User: The target is a substrate binding domain-containing protein from Alteromonadales, and the binder is a 90-residue minibinder.

Target sequence: MAEFCKHHPEVEIELIVTNRMVDIINDGFDLAIRTADLADSSLIARRLIDSRWVVCASPEYVAKYGTPTHPEHLKAHECLIYKYEGVGPDHWQFSEHEQDFFVQVLGRFHANSLESIKQAVLNDFGIAYLPQILIHEELQSGRLVPLLKDHTAKNLGVYAVYPRSRQPDKKLNLLVEHFRDAFQREKAYFY

Starting binder: HSVSFAIAFARVMQRILKEYADKFLENIRKEYEKEGGDEEELEKFLESFKELLEKIAEEFDEELEKLEERLESGEFDDDDTYFEAPIRLR

A model of the two together, with the target as the first chain:
């Protein structure tokens, strides 16, 4: 505790939106909050919260085309496909009886922006699989309704990452605990 | 991963940095008092840590504003992206 009283740090924060992760050690950072995990033995990664994805549609869409009751029924629905660099943007992940599986969905609407998918689902164009944090308000207001709640299985972890050499640092650890406590208090954005 | 997710996450982080400092400081106070520590040392520590949290919140507000401006200008690639907020405490 006495060591914390001697520190009066100058703080620098950068917000980085990129497909490449910052090299925390070589760039001289003490900590990073990340939405990705690293398999790097020189870094400690502490999970702060899970960010869930939600299958959803507008009430108007489901009133007109029906509510799917099982993920395989999505094959008969218009699904809004978020495409990104990677394998299987049209393979949506689900779980049943603790077993993960994928459903290959179909749809005419493809976008490389989650915001575009959000606007399409709000305009009744089909069914989307979106991060809850992106549509939290619309779920609360009823502008979007969740579907297949018992089968959704897609998550993204949120982590505090720092060099292993900083593990004994009590001020850093308290800061990480602060973030963890605070994220858990805001859990309605995530799950 | 996308810019939309990154912005939504950054806004929640901004709320976190503004809203929960006082509660966390009170939790630290309670734990330190159980251990029978020096009250003057405790208050100096709490003040220093509060200043740290306030500085983090201020810097984050500025960076989020810059990020939102970059988004509005169309700067971001729509390929796979993620959020990262690296912090330097020196």
């Amino acid at each position: 505790m006495a060591e914390f009283c001697k520190h009066h740090p100058e703080v620098e924060i950068e917000l980085i939106v990129t497909n490449r992760m910052v090299d925390i050690i070589n760039d001289g950072f003490d900590l990073a909050i990340r939405t990705a995990d690293l398999a790097d033995s020189s870094l400690i990664a502490r999970r702060l919260i899970d960010s869930r994805w939600v299958v959803c549609a507008s009430p108007e869409y489901v009133a007109k085309y029906g509510t799917p009751t099982h993920p395989e029924h999505l094959k008969a629905h218009e699904c809004l496909i978020y495409k990104y660099e990677g394998v299987g943007p049209d393979h949506w992940q689900f779980s049943e009886h603790e077993q993960d599986f994928f459903v290959q969905v179909l749809g005419r609407f493809h976008a490389n922006s989650l915001e575009s998918i959000k606007q399409a689902v709000l305009n009744d164009f089909g069914i989307a699989y979106l991060p809850q944090i992106l549509i939290h308000e619309e779920l609360q207001s009823g502008r979007l309704v969740p579907l297949l709640k018992d089968h959704t299985a897609k998550n993204l972890g949120v982590y505090a990452v720092y060099p292993r050499s900083r593990q004994p640092d009590k001020k850093l650890n308290l800061l990480v605990e602060h973030f963890r406590d605070a994220f858990q208090r805001e859990k309605a954005y995530f799950y | 991963h996308s810019v939309s997710f990154a912005i939504a996450f950054a806004r929640v982080m901004q709320r976190i940095l503004k809203e929960y400092a006082d509660k966390f400081l009170e939790n630290i106070r309670k734990e330190y008092e159980k251990e029978g520590g020096d009250e003057e040392e405790l208050e100096k520590f709490l003040e220093s840590f509060k200043e740290l949290l306030e500085k983090i919140a201020e810097e984050f507000d500025e960076e989020l504003e810059k990020l939102e401006e970059r988004l509005e200008s169309g700067e971001f690639d729509d390929d796979d992206t993620y959020f990262e907020a690296p912090i330097r405490l020196r």

Where is the site?

Advisor: The binder's closing strand pairs with target strands around E12–I16 and D30–I33. Its two helices cover a largely nonpolar surface that includes target L15, I133, F179 and F183. All structures and binding outcomes here are computed, and none has been measured.

User: Binder L67 touches target L15 and V17, and binder E84 forms a salt bridge with target R34. True or false: relative to the start, L67V+E84Q would favor binding.

Advisor: True, as predicted, and this becomes the running best. Valine keeps both contacts, while glutamine hydrogen-bonds to target R34 and the R20 backbone. A neutral amide apparently serves here, though neither edit can be credited alone.

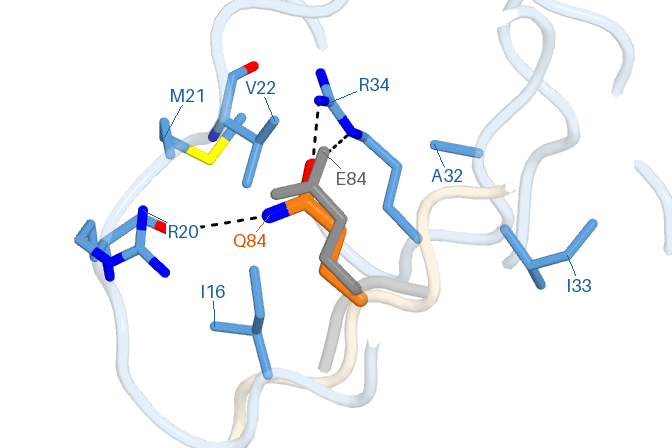
E84Q near target R20, V22 and R34, with the old side chain gray, the new one orange and target residues blue. Dashes in these pictures mark polar contacts in a single prediction; the text counts only contacts that most of the models share.

User: Binder K55 touches target V11, and binder F83 lies against target L15, I33 and T35. True or false: K55A+F83L would cost some binding.

Advisor: True, predicted binding is lost. Alanine touches target H8 and V11, but leucine keeps only target L15 and loses the backbone hydrogen bonds to target T35. The ring may help seat this end of the strand.

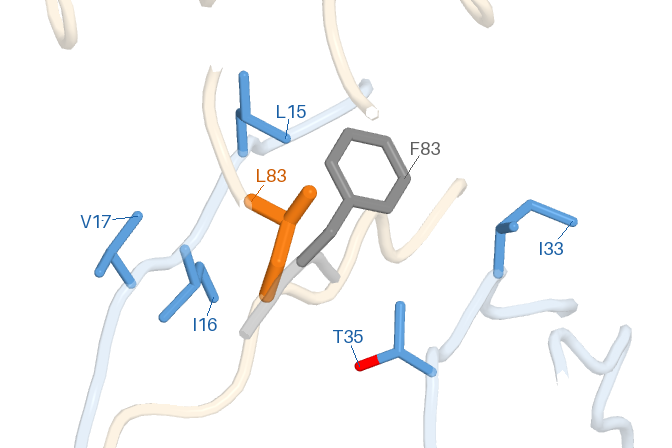
F83L near target L15, I33 and T35.

User: Binder Y82 touches target T18, N19 and M21, while binder A85 meets target I13 and pairs with target I33. Does Y82K+A85Q give the target a stronger partner?

Advisor: No, a weaker one is predicted. Lysine loses target M21, while glutamine adds target L15 and a hydrogen bond to the target E14 backbone. Placing an amide among nonpolar residues may cost more than that bond repays.

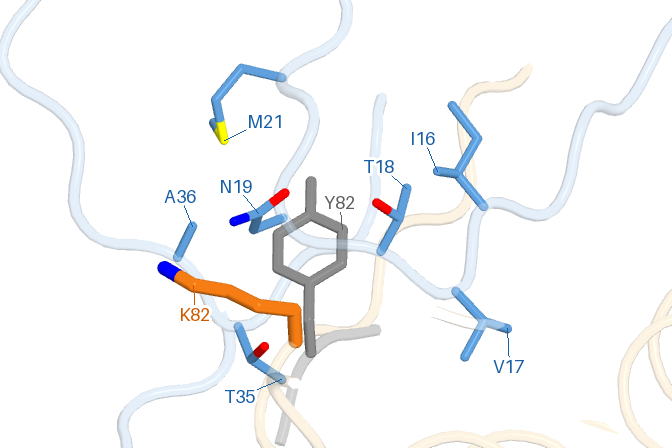
Y82K near target T18, N19 and M21.

User: Binder E63 touches target E14 and L15, binder D80 has no lasting contact, and binder T81 meets target W53 and Y82. True or false: E63A+D80T+T81P would favor binding.

Advisor: True in the model, and all three carry forward. Alanine keeps target L15, threonine hydrogen-bonds to the target V17 backbone, and both threonine and proline reach target Y84. Removing an acid beside target E14 may ease repulsion, and proline may steady the loop.

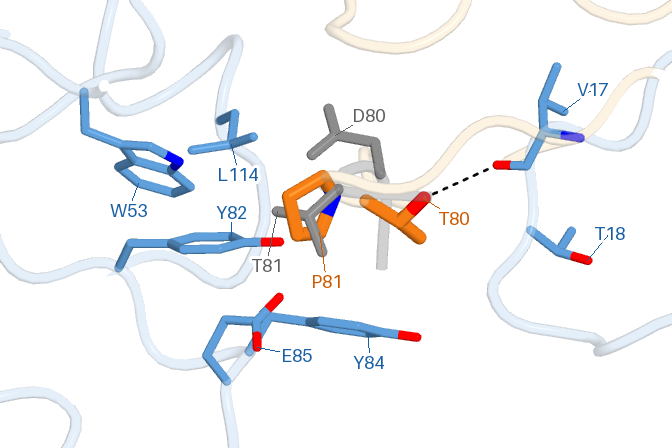
D80T+T81P near target V17, W53, Y82 and Y84.

User: Binder Y20 hydrogen-bonds to target E186, binder Q84 to target R34, and binder R88 forms a salt bridge with target E12. True or false: Y20A+Q84R+R88M would cost binding.

Advisor: True, and the predicted loss is large. All three interactions vanish and the binder shifts. Arginine reaches target D37, and methionine's backbone pairs with target E14 instead of E12, suggesting that the strand slips without its polar anchors.

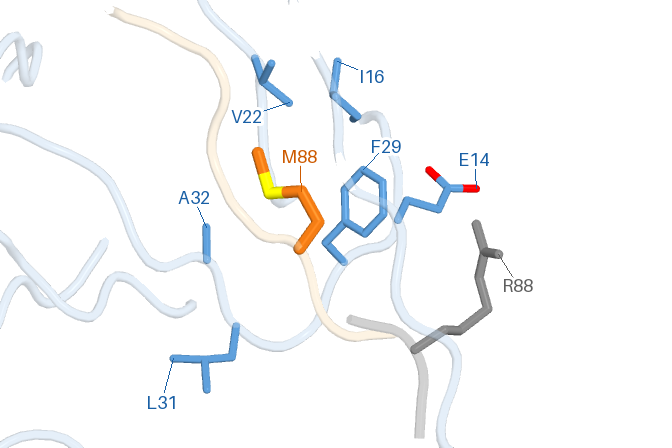
R88M near target E14, F29 and A32, with the old binder overlaid on the new pose.

User: Binder I16 touches target A182, F183 and E186, and binder Q84 hydrogen-bonds to target R20, V22 and R34. Does I16L+Q84V make a stronger partner than the running best?

Advisor: No, a far weaker one is predicted. Leucine keeps the same neighbors, and valine preserves the strand pairing but cannot make side-chain hydrogen bonds. Their loss is a likely cause, although leucine's shape could contribute.

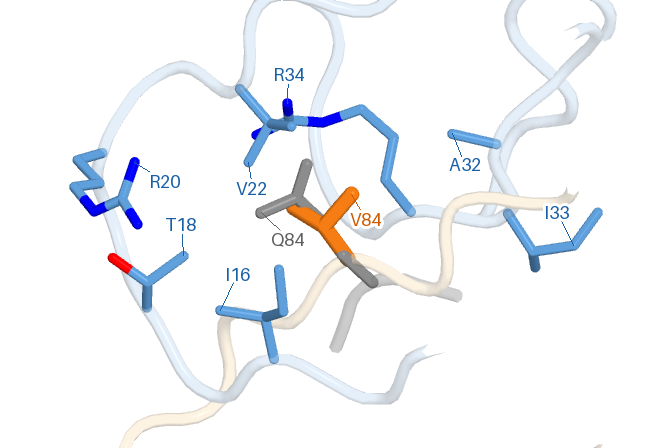
Q84V near target R20, V22 and R34.

User: Binder I16 rests against target F183, binder K55 touches target V11, and binder A85 pairs with target I33. True or false: I16Y+K55L+A85T would favor binding.

Advisor: False; it is expected to disfavor binding greatly. Tyrosine hydrogen-bonds to target E186 but leaves target F183, leucine adds target I13, and threonine adds target V17. Binder positions 16 and 85 may have little tolerance for larger, more polar groups.

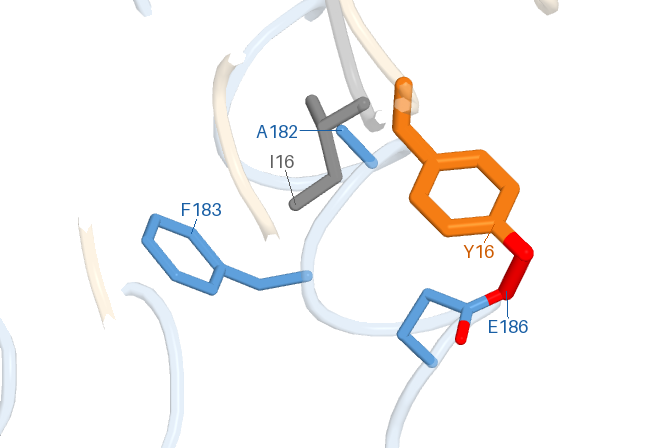
I16Y near target A182, F183 and E186.

User: Binder N27 has no stable partner, binder P86 touches target E14, I16, V22 and F29, and binder L89 touches target V11 and D30. True or false: N27K+P86L+L89I would cost binding.

Advisor: False; it gains predicted binding and becomes the running best. Lysine forms salt bridges with target E177 and D181, leucine adds target A32, and isoleucine keeps only a backbone hydrogen bond to target D30. Complementary charge and fuller nonpolar packing could both contribute.

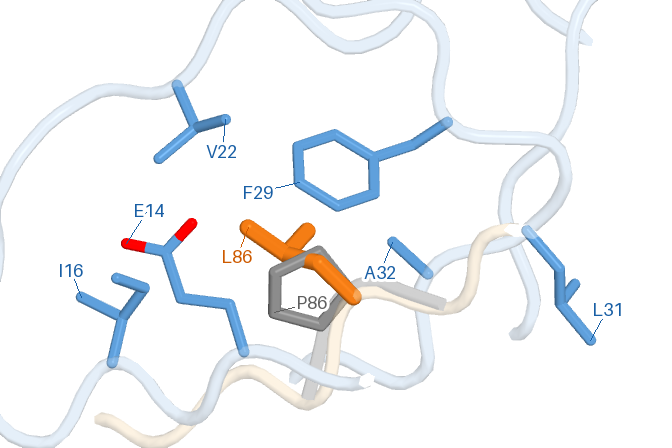
P86L near target I16, V22, F29 and A32.

User: Binder F9 sits among target T35, I133, V158, F183 and F190. Binder F24 touches target L174, E177 and H178, while binder E68 has no regular contact. Does F9M+F24S+E68K make a stronger partner?

Advisor: No, a roughly equivalent one is predicted, so the running best stays. Methionine retains target I133, V158 and F190, serine hydrogen-bonds to target H178, and lysine finds no partner. Methionine probably replaces enough of the ring's nonpolar bulk.

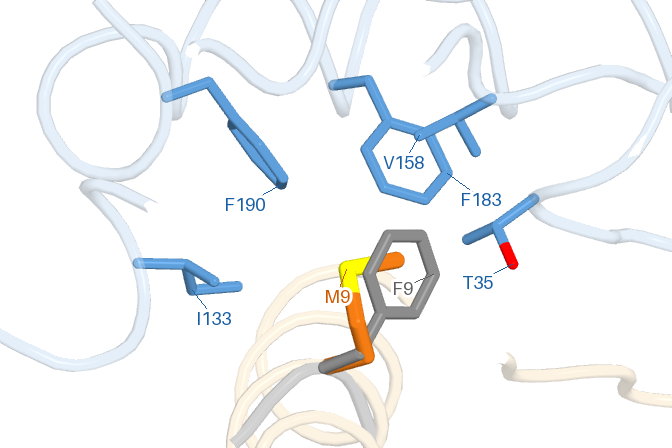
F9M near target I133, V158 and F190.

User: Binder D78 makes no consistent contact, and binder Y82 touches target N19. True or false: D78P+Y82F would favor binding.

Advisor: False; modelled binding is essentially unaffected, and neither edit is kept. Proline grazes target V17, and phenylalanine touches target T18 and N19. The tyrosine hydroxyl appears dispensable.

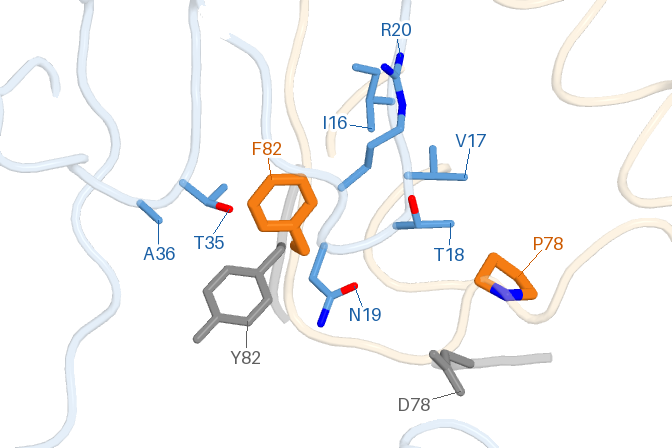
D78P+Y82F near target V17, T18 and N19.

User: Binder F83 touches target L15, binder L86 covers target I16, V22, F29 and A32, and binder R90 forms a salt bridge with target E12. True or false: F83S+L86K+R90Y would cost binding.

Advisor: True, computed binding falls. Serine loses target L15, lysine loses target V22 and A32, and tyrosine replaces the salt bridge with a hydrogen bond. Backbone pairing survives at all three positions, which suggests that the side chains matter too.

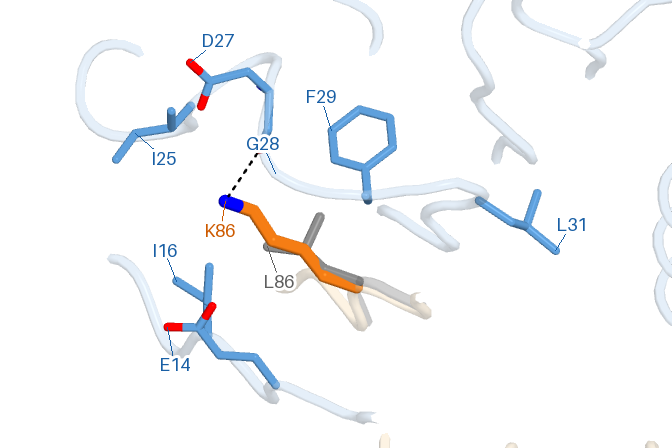
L86K near target I16, D27 and F29.

User: Binder L52 brushes target P9 and V11, binder E59 touches target V11 and I13, and binder L86 covers that same nonpolar patch. Does L52Q+E59D+L86R give the target a stronger partner?

Advisor: No, a much weaker one in the model, and the binder moves. Glutamine makes only glancing contact, and the shorter aspartate loses both neighbors. Arginine forms salt bridges with target E14 and D27, which apparently cannot offset the disrupted packing.

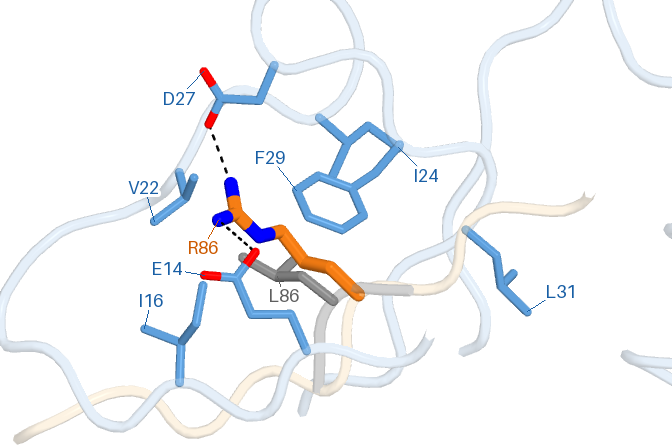
L86R near target E14, D27 and F29.

User: Binder F9 occupies the pocket around target V158, binder F24 touches target L174, E177 and H178, and binder P81 meets target W53. True or false: F9M+F24T+P81F would favor binding.

Advisor: False; predicted binding is about the same, so nothing carries forward. Methionine loses target T35 and F183, threonine hydrogen-bonds to target H178, and phenylalanine adds target Y82 and L114. Gains and losses may cancel, or each may be small.

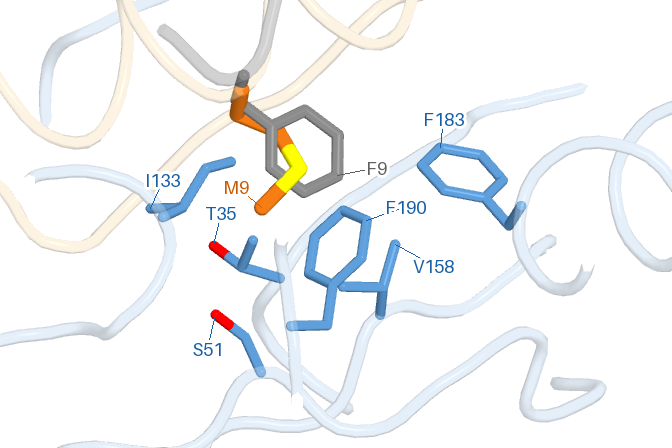
F9M near target T35, V158 and F183.

User: Binder L64 touches target L15, binder L86 covers the patch around target F29, and binder R90 pairs its charge with target E12. True or false: L64N+L86Q+R90I would cost binding.

Advisor: True, a large loss is predicted. Asparagine scarcely reaches target L15, glutamine's packing shrinks to target I16, and isoleucine cannot form the salt bridge. Both amides are probably poor substitutes for leucine on these nonpolar surfaces.

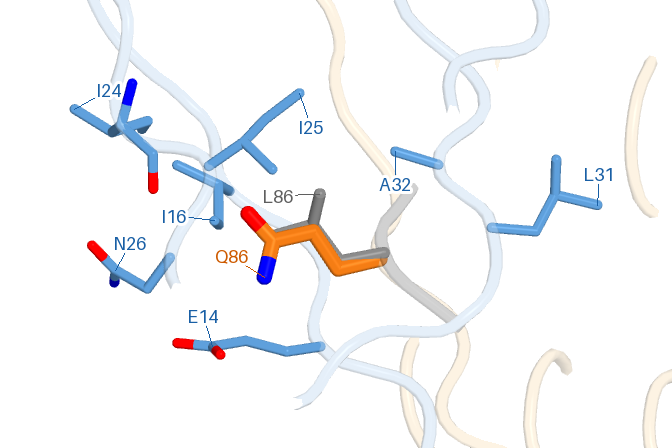
L86Q near target E14, I16 and A32.

User: Binder F9 sits in its nonpolar pocket, binder K23 is near the like-charged target R185, and binder F49 touches target K171, L174 and L175. Does F9Q+K23I+F49H make a stronger partner?

Advisor: No, a far weaker one is expected. Glutamine hydrogen-bonds to target T35 but loses target V158, F183 and F190, and histidine only skims its neighbors. Losing two hydrophobic anchors likely outweighs any relief from charge repulsion.

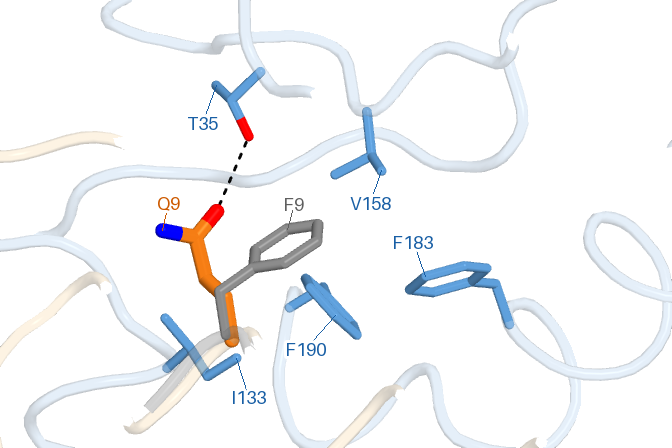
F9Q near target T35, I133 and F183.

User: Binder F9 reaches from target T35 to F190, and binder Y82 touches target N19. True or false: relative to the running best, F9M+Y82F would favor binding.

Advisor: False; computed binding hardly changes, and the running best stands. Methionine keeps every pocket contact except target T35, and phenylalanine touches target I16, T18 and N19. The pocket seems to need hydrophobic bulk more than an aromatic ring.

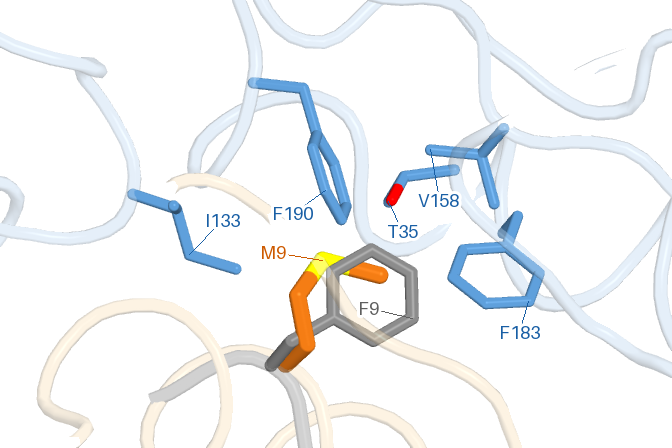
F9M near target I133, V158, F183 and F190.

User: Binder F9 occupies that pocket, while binder F24 and I28 both touch target L174. True or false: F9M+F24S+I28A would cost binding.

Advisor: False; predicted binding is retained, though the edits are not adopted. Methionine again loses only target T35, serine hydrogen-bonds to target H178, and alanine still reaches target L174. Binder positions 24 and 28 appear to tolerate smaller residues.

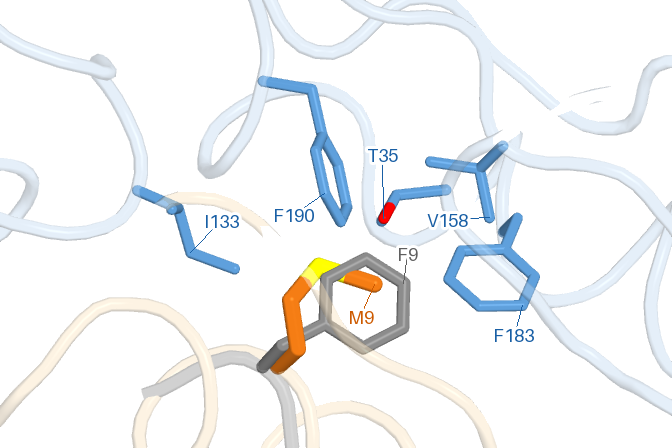
F9M near target T35, I133 and F190.

User: Binder F5 touches target T35, P131 and I133, binder M13 touches target I33, F179 and F183, and binder A63 meets target I13 and L15. Does F5L+M13L+A63R make a stronger partner?

Advisor: No, a weaker one is predicted. Binder L5 gains target L114 but loses target T35 and I133, binder L13 loses target I33, and arginine hydrogen-bonds to the target I13 backbone. The leucines may lack the necessary reach, though arginine's bulk could also matter.

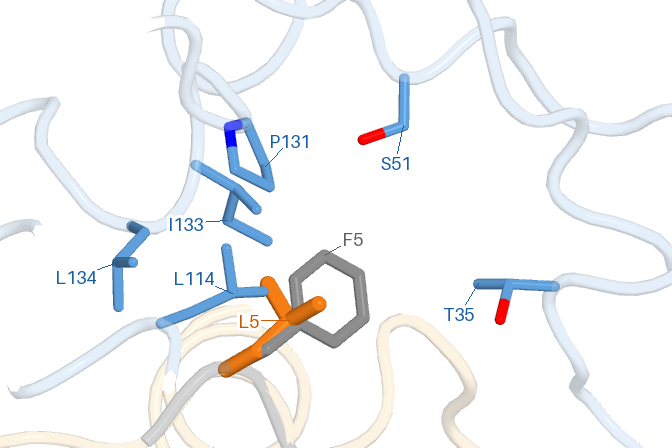
F5L near target T35, L114, P131 and I133.

User: Which design is best overall, and what does this target want?

Advisor: The best carries N27K+E63A+L67V+D80T+T81P+E84Q+P86L+L89I. It is predicted to bind far better than the start, with a confidently modelled interface.

Final binder: HSVSFAIAFARVMQRILKEYADKFLEKIRKEYEKEGGDEEELEKFLESFKELLEKIAEEFDEALEKVEERLESGEFDDDTPYFQALIRIR

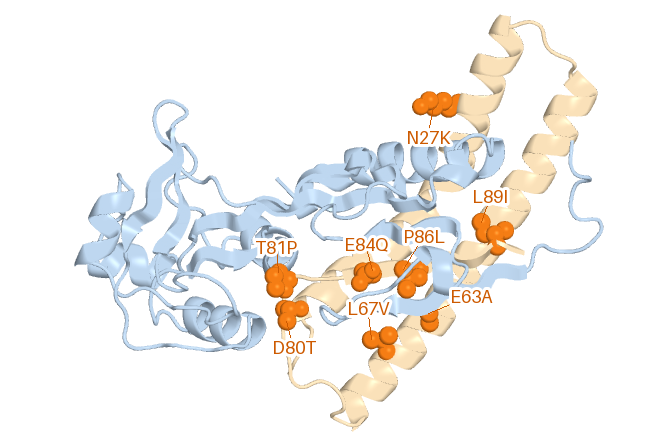
The final complex, with the target pale blue, the binder pale orange and side chains that differ from the start as orange spheres.

Because the edits come in groups, preferences at single positions are inferences. The predictions favor a binder strand at positions 83–90 that pairs with the target backbone and matches its side chains to their surroundings. That means phenylalanine at 83 against target L15, hydrogen-bonding glutamine at 84, small alanine at 85, leucine at 86 on the patch around target F29, and arginines at 88 and 90 beside target E12.

On the binder's helices, they favor hydrophobic F5, M13, I16, F49 and L64, with phenylalanine or methionine at 9. Binder Y20 supplies a hydrogen bond to target E186, and binder K27 complements target E177 and D181. Alanine at binder position 63 is favored together with T80 and P81 in the loop, while positions 24, 28, 68 and 78 tolerate the substitutions tried.

The predictions disfavor designs with polar or charged replacements at binder positions 9, 64 and 86, smaller residues at 5 and 83, larger polar ones at 16 and 85, or lost polar anchors at 20, 84, 88 and 90. A new hydrogen bond or salt bridge seldom appears to repay lost packing at the heart of this interface.